User: The target is a cupin type-2 domain-containing protein from Roseibacillus: MKISPADAPWSEVSHNVAIRKQVFVSNGEVPNITQFARSVFAPGQVAPGHSHEDMWEVFLVTSGVLTVEVDGAVHRLEAGASITLAPKEVHELRNEGPEELHLTYFGILSSD

The starting antibody Fv, numbered sequentially along each chain, is: VH: QVQLVQSGAEVKKPGSSVKVSCKASGGIFSIYVYSWVRQAPGQGLEWMGWIIPFSGRTHYAQKFQGRVTITADESTSTAYMELSSLRSEDTAVYYCARGRLLLKYWGQGTLVTVSS VL: DIQMTQSPSSLSASVGDRVTITCRASQGIGSGLNWYQQKPGKAPKLLIYDASYLQSGVPSRFSGSGSGTDFTLTISSLQPEDFATYYCQQFYSESLTFGQGTKVEIK

Co-folded model of the target and the binder:
Amino acid sequence: MKISPADAPWSEVSHNVAIRKQVFVSNGEVPNITQFARSVFAPGQVAPGHSHEDMWEVFLVTSGVLTVEVDGAVHRLEAGASITLAPKEVHELRNEGPEELHLTYFGILSSD
Amino acid sequence: QVQLVQSGAEVKKPGSSVKVSCKASGGIFSIYVYSWVRQAPGQGLEWMGWIIPFSGRTHYAQKFQGRVTITADESTSTAYMELSSLRSEDTAVYYCARGRLLLKYWGQGTLVTVSS
Amino acid sequence: DIQMTQSPSSLSASVGDRVTITCRASQGIGSGLNWYQQKPGKAPKLLIYDASYLQSGVPSRFSGSGSGTDFTLTISSLQPEDFATYYCQQFYSESLTFGQGTKVEIK
């Protein structure tokens, strides 16, 4: 059993170091979970287009509006909505709104 | 099936404008990004800009800023590229493509010839 | 804008040869690069996306590698149908840019 406190340390998102995240479950602490975390995008912040070879990612919008671009399409997700991104799907995450965007997310390794 | 069908070839005089259409099928038109890319005879590919139809948001290559206007009509599932103040060096094949991060689906191309 | 420089501008090779084309970005772009093939009179066709992933329907003799500023497209055994011009294209920025192209001729 593990409790991660609400004041867990903040760190940087690798695709944009100005975007902060708070990691509750680190890579490998739970089998196949690469991370369970939350992140906060200030207005105008972007995680530039990228993909992951062997990882699924699931994002839940907890407040604000997420703009996600994937497979040529642009989706806007409001609080309470989620998106699941498959391995090798190139995606870009943006906060195009005037408010902070709060996401909760995890990554899970696909089977070999 | 995804298809992008462009308008036919045009011959224009210097100083005029051209508007090329790109009719899309195979998906919900308004949620996709549409890019415009041109290619002069014997030359490489040159990106011109893109549009997101549901918001109308556009982004243009700096070279074409002020001369290019990209629009979309949701009712006809058609994207448009208009290039003004035409010069002979604007003679090219103009392509529409669906996407920005990946240009997977392309129109057949539209030859625009600018002659004096 | 991010400038993309391809090398070589053209090459001649025989069927069965291994062909390597490089693309250099003027700044780091992560893996944000695609490769396209274009045959005369045709629209470009996506071959490789995000530096290394093979697009559906593309033969396995094509491969891509690299990250940051230096990228490579490889054709492991050149076939007659591979006569074409190849372009790299970055998508890291909102402003897309293409390399100048590499023409591959079968000798």

Advisor: Every structure and outcome here is predicted, and none rests on a binding measurement.

User: What happens with VH I52V and VL Y92G?

Advisor: VH Ile52 rests against target Val74, and VL Tyr92 against target Pro48. The variant scores below the start, which remains the working design. VH Val52 still reaches target Val74, but VL Gly92 makes no lasting contact. Uncovering the proline is the likelier cost, though the edits are not tested separately.

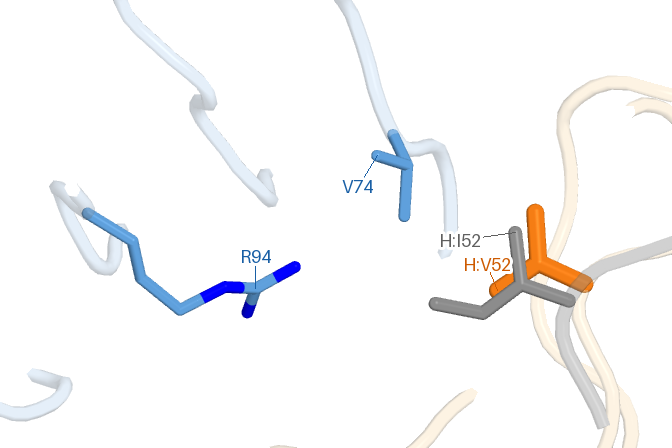
VH I52V beside target Val74 and Arg94, with the old side chain gray, the new one orange and target residues blue. Throughout, dashed lines are the polar contacts of just the one model drawn; a bond that most other predictions lack is treated as absent in the text.

User: What about VH I31T with VL Y53K?

Advisor: VH Ile31 touches target Ala73 and forms a backbone-to-backbone hydrogen bond with target Val74, while VL Tyr53 lies against target Glu53 and Lys88. Predicted affinity is far lower. No reliable bound arrangement emerges, so the new contacts are unknown. Both replacements are more polar, which may weaken packing.

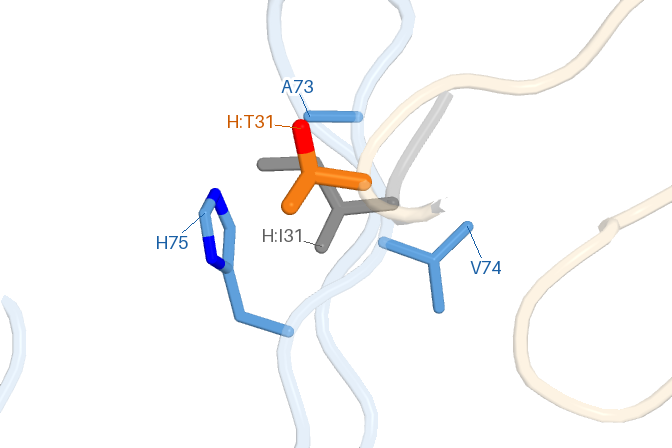
VH I31T, overlaid on the working design's pose, with target Ala73, Val74 and His75.

User: And VH I31F with VL Y49D?

Advisor: VH Ile31 sits along the target strand at Ala73 and Val74, and the framework residue VL Tyr49 covers target Val90. The calculation strongly disfavors this pair and cannot place it with confidence. Phenylalanine may crowd the strand, or aspartate may put a charge against a nonpolar side chain.

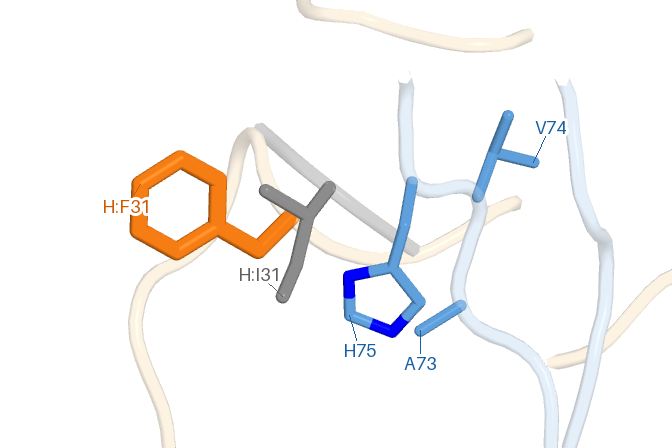
VH I31F, superimposed on the working design's pose, near target Ala73, Val74 and His75.

User: How does VH V33L/F54Y fare?

Advisor: VH Val33 hydrogen-bonds to target Gly72, backbone to backbone, and VH Phe54 leans on target Val74 and Arg76. Predicted affinity is about the same, so neither edit is kept. VH Leu33 preserves the bond and reaches target Val74, while VH Tyr54 retains only target Arg76. The packing gained and lost may cancel.

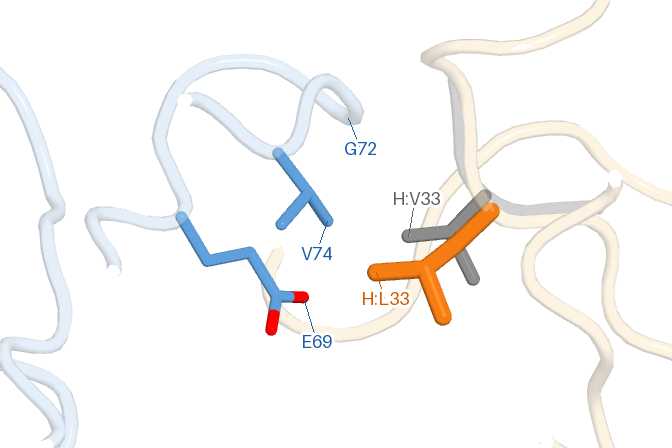
VH V33L with target Glu69, Gly72 and Val74.

User: What do VH Y32T and VL D50N do?

Advisor: VH Tyr32 lies over target Gly72 and Ala73. VL Asp50 hydrogen-bonds to the backbone and side chain of target Ser51 and touches target Val90. The result is a large predicted loss, with no dependable complex to inspect. Threonine offers less surface than tyrosine, and neutral asparagine may accept those bonds less well than a carboxylate.

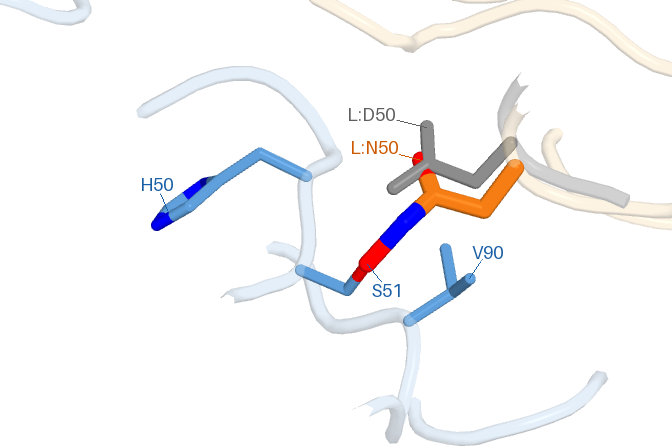
VL D50N with target His50, Ser51 and Val90.

User: What comes of VH L101F with VL Y53F?

Advisor: VH Leu101 nestles among target Glu69, Val90 and His91, and VL Tyr53 meets target Glu53 and Lys88. By the model, this variant is much less likely to bind. Its placement is uncertain. A rigid ring may not fit the leucine's space, though the lost tyrosine hydroxyl could also matter.

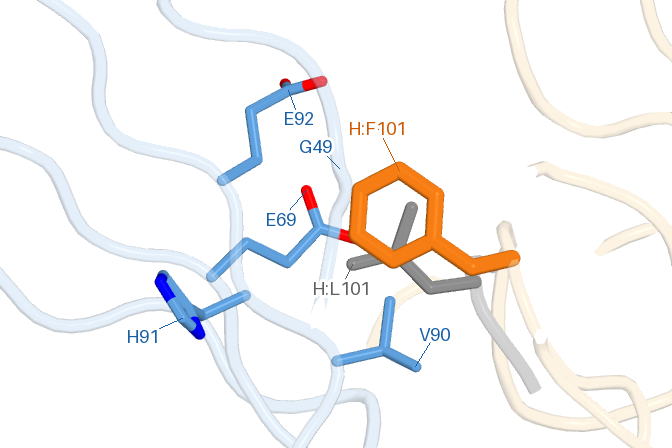
VH L101F among target Gly49, Glu69, Val90, His91 and Glu92.

User: How about VH G99Y with VL D50S?

Advisor: VH Gly99 only grazes target Gly72, whereas VL Asp50 bonds to target Ser51 and contacts target Val90. The variant scores far below the working design and has no trustworthy pose. Tyrosine may lack room where glycine sits, and serine may be too short to replace the aspartate's bonds.

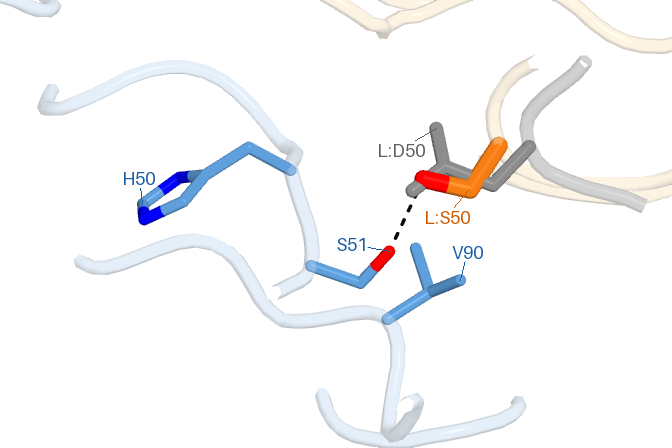
VL D50S near target His50, Ser51 and Val90.

User: And VL D50F/Y53D?

Advisor: VL Asp50 and Tyr53 face the same target loop, at Ser51 and Glu53 respectively. Predicted affinity is much lower, and the binding geometry is unresolved. Chemistry suggests a problem with each edit: a phenyl ring cannot make the aspartate's hydrogen bonds, and VL Asp53 could repel target Glu53.

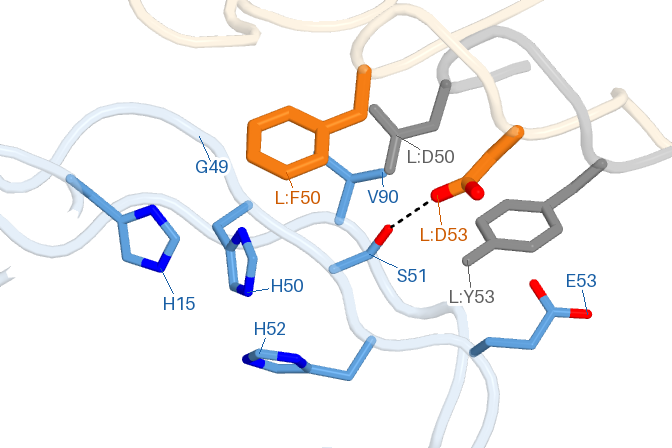
VL D50F/Y53D with target His15, Gly49, His50, Ser51, His52, Glu53 and Val90.

User: What happens with VL G30Y/Y92R?

Advisor: VL Gly30 has no consistent target contact, and VL Tyr92 rests on target Pro48. This is a predicted gain, and the variant becomes the working design. VL Arg92 keeps the proline contact and hydrogen-bonds to the backbone of target His15, while VL Tyr30 brushes target Ser14 and His15. Elsewhere, VH Leu101 reaches target Gly49, and VL Tyr49 bonds to the backbone of target Lys88. Arginine plausibly helps by packing with its stem and bonding with its tip, but neither edit can be credited alone.

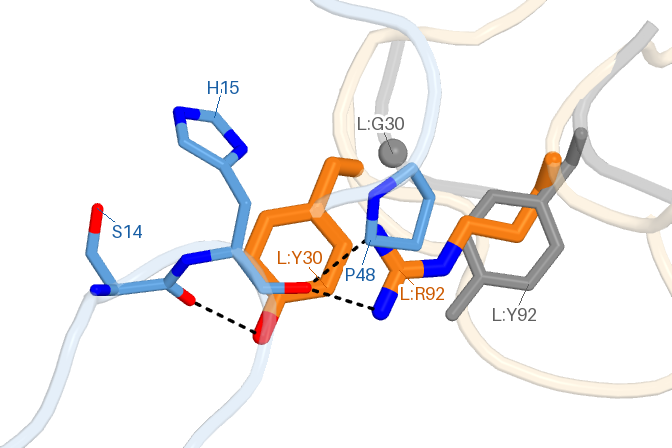
VL G30Y/Y92R with target Ser14, His15 and Pro48.

User: What about VH V33F with VL Y53H?

Advisor: In the working design, VH Val33 touches target Glu69 as well as bonding to target Gly72. VL Tyr53 contacts target Glu53 and Lys88 and bonds to the glutamate's backbone. The pair is heavily disfavored by the calculation, which settles on no clear pose. Since leucine appears tolerated at VH 33, phenylalanine may exceed the available room, or histidine may pack poorly at VL 53.

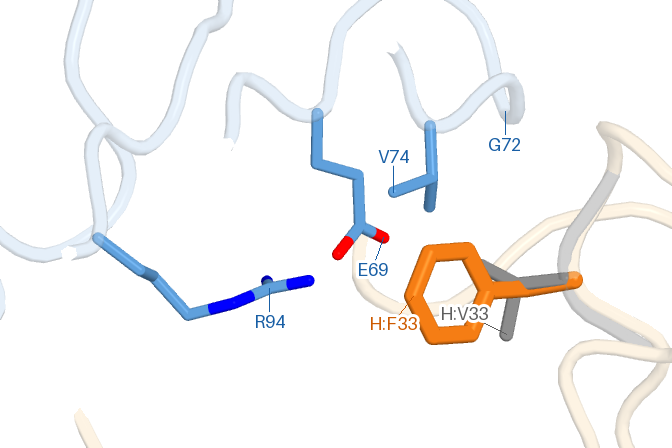
VH V33F, overlaid on the working design's pose, with target Glu69, Gly72, Val74 and Arg94.

User: How does VH Y32H/R100M do?

Advisor: VH Tyr32 covers target Gly72 and Ala73. VH Arg100 forms salt bridges with target Glu69 and Glu92, close to the similarly charged target Arg94. The predicted loss is large, and the new contacts cannot be read reliably. Uncharged methionine cannot form those bridges, a likely cost, and the smaller histidine ring may add to it.

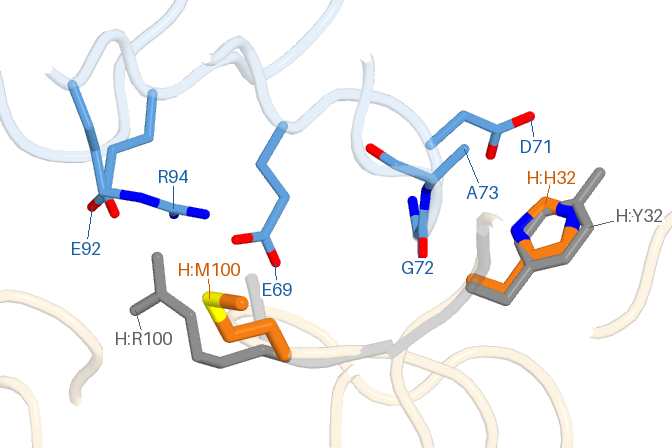
VH Y32H/R100M, set onto the working design's pose, with target Glu69, Asp71, Gly72, Ala73, Glu92 and Arg94.

User: And VH R100K with VL Y30T?

Advisor: VH Arg100 pairs with target Glu69 and Glu92, and VL Tyr30 skims target Ser14 and His15. The variant scores far below the working design. VH Lys100 keeps the salt bridges, but VL Thr30 loses steady contact, and the bond from VL Tyr49 to target Lys88 disappears. These changes do not fully explain so large a drop. Arginine's broad, flat tip or the ring at VL 30 may matter.

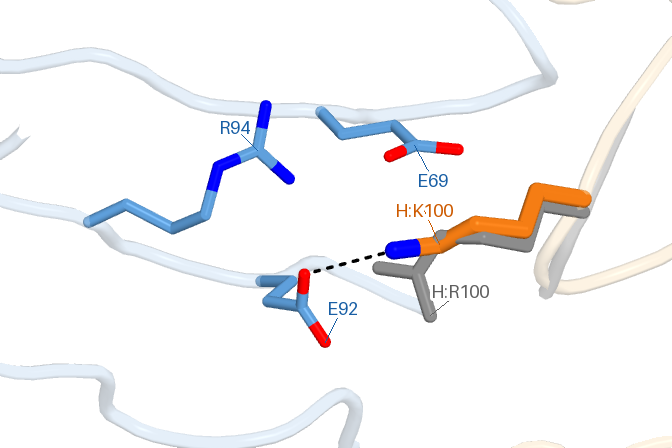
VH R100K with target Glu69, Glu92 and Arg94.

User: What does VL Y30F/Y53R give?

Advisor: VL Tyr30 lightly touches target Ser14 and His15, while VL Tyr53 lies on target Glu53 and Lys88, bonding to the former's backbone. Predicted affinity is essentially unchanged, and the working design stays. VL Phe30 settles against target His15. VL Arg53 keeps the packing and trades the backbone bond for a hydrogen bond to target Ser51 and a salt bridge with target Glu53. The cost of stripping water from those charges may offset the benefit.

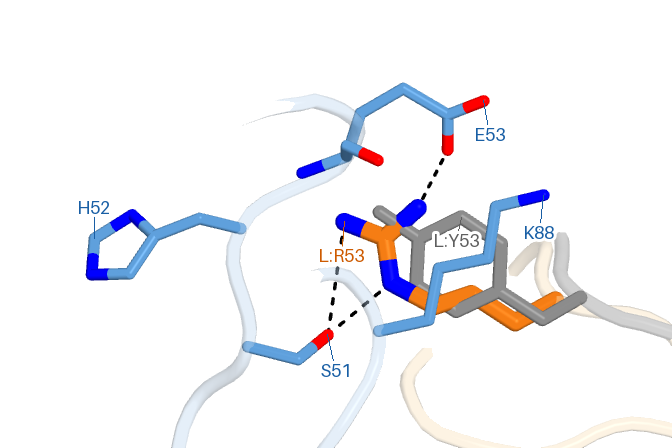
VL Y53R with target Ser51, His52, Glu53 and Lys88.

User: How about VH Y32D with VL Y53F?

Advisor: VH Tyr32 sits against target Gly72 and Ala73, and VL Tyr53 against target Glu53 and Lys88. The model finds this variant far less likely to bind. VH Asp32 hardly reaches its neighbors, and VL Phe53 retains only packing with target Glu53. VH Lys104 also loses a salt bridge with target Asp71, and VL Asp50 leaves target Val90. The new aspartate may be repelled by target Asp71, but VL Y53F appears in an earlier loss too, so the cause is unclear.

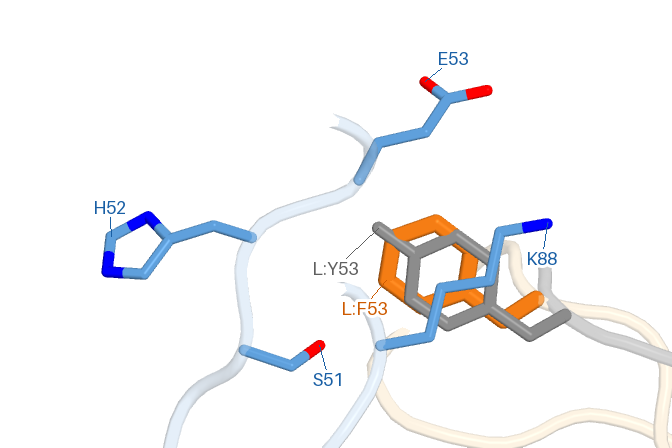
VL Y53F beside target Ser51, His52, Glu53 and Lys88.

User: What comes of VH I52T with VL Y53L?

Advisor: VH Ile52 touches target Val74. VL Tyr53 contacts target Glu53 and Lys88 and bonds to the glutamate's backbone. Predicted affinity is higher, and both edits join the working design. VH Thr52 and VL Leu53 keep the same packing partners, and the backbone bond is gone, so the contacts do not explain the gain. They do suggest that VL 53 needs neither a ring nor that bond.

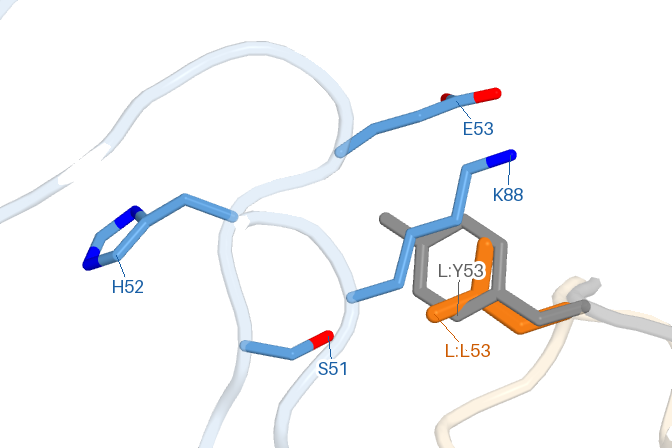
VL Y53L near target Ser51, His52, Glu53 and Lys88.

User: And VH I31G/G99Y?

Advisor: VH Ile31 lies along target Ala73 and Val74, and VH Gly99 just reaches target Gly72. The calculation strongly disfavors the variant and gives it no convincing placement. Glycine at VH 31 removes packing and may loosen the paired backbone. VH G99Y again accompanies a large loss, consistent with crowding, though it is never tested alone.

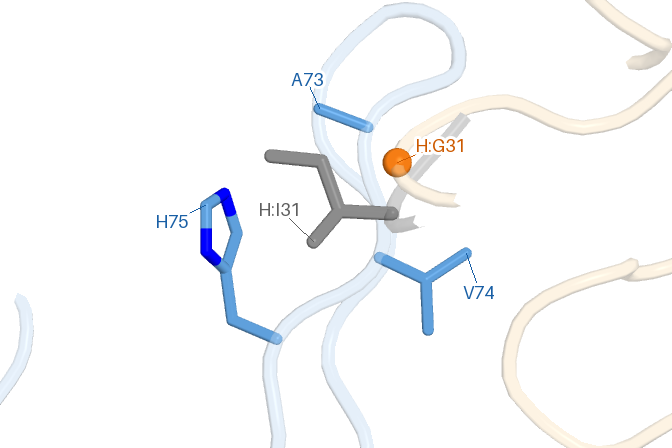
VH I31G with target Ala73, Val74 and His75.

User: What happens with VH R57K/R100H?

Advisor: VH Arg57 forms a salt bridge with target Glu96, as VH Arg100 does with target Glu69 and Glu92. Predicted affinity is far lower, and the pose is too uncertain to interpret. Histidine, shorter and mostly neutral, probably cannot bridge the glutamates, while lysine keeps its charge but may pair differently.

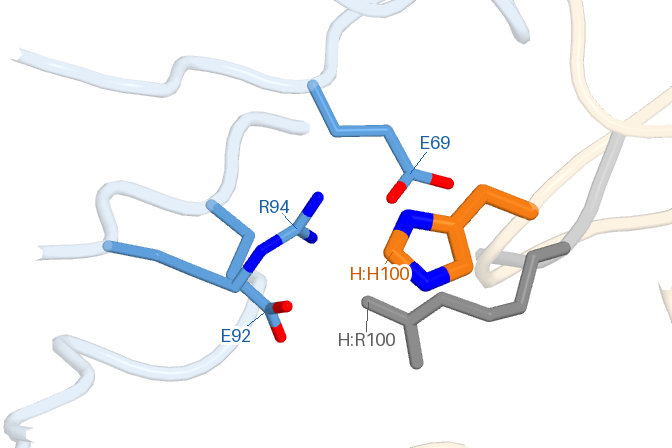
VH R100H, overlaid on the working design's pose, with target Glu69, Glu92 and Arg94.

User: Which design is best overall?

Advisor: The working design carrying VH I52T and VL G30Y/Y53L/Y92R scores far above the start, with moderate confidence in its predicted interface. Its sequence is: VH: QVQLVQSGAEVKKPGSSVKVSCKASGGIFSIYVYSWVRQAPGQGLEWMGWITPFSGRTHYAQKFQGRVTITADESTSTAYMELSSLRSEDTAVYYCARGRLLLKYWGQGTLVTVSS VL: DIQMTQSPSSLSASVGDRVTITCRASQGIYSGLNWYQQKPGKAPKLLIYDASLLQSGVPSRFSGSGSGTDFTLTISSLQPEDFATYYCQQFRSESLTFGQGTKVEIK

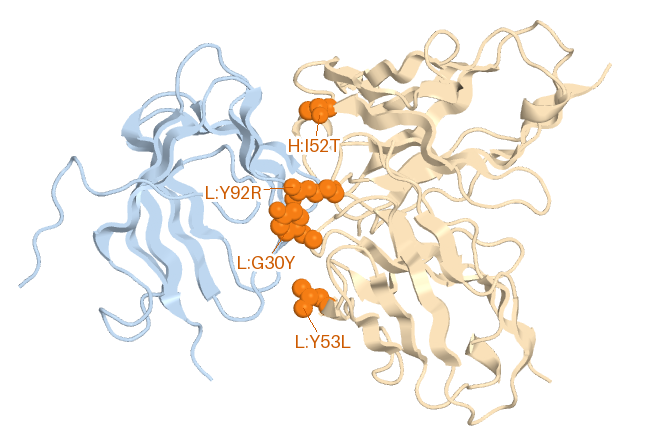
The final complex, with the target pale blue, the binder pale orange and side chains that differ from the start as orange spheres.

User: What does this target want from a binder?

Advisor: The edits come in pairs, so preferences at single positions are inferences. In VH, the predictions favor Ile31, Tyr32 and a modest aliphatic residue at 33 along target Gly72 to Val74, with threonine sufficient at 52. They favor positive side chains facing the target's acids: VH Arg100 at Glu69 and Glu92, VH Arg57 at Glu96, and VH Lys104 at Asp71. Target Val90 suits a nonpolar surround from VH Leu101 and Leu102 and VL Tyr49 and Phe91.

In VL, they favor Asp50 bonding to target Ser51, Arg92 and an aromatic residue at 30 beside target His15, and leucine at 53, where tyrosine and arginine also appear acceptable. They argue against bulky rings at VH 31, 33, 99 or 101, shrinking VH Ile31 or Tyr32, adding acids at VH 32 or VL 49 or 53, and replacing VH Arg100 or VL Asp50, even conservatively.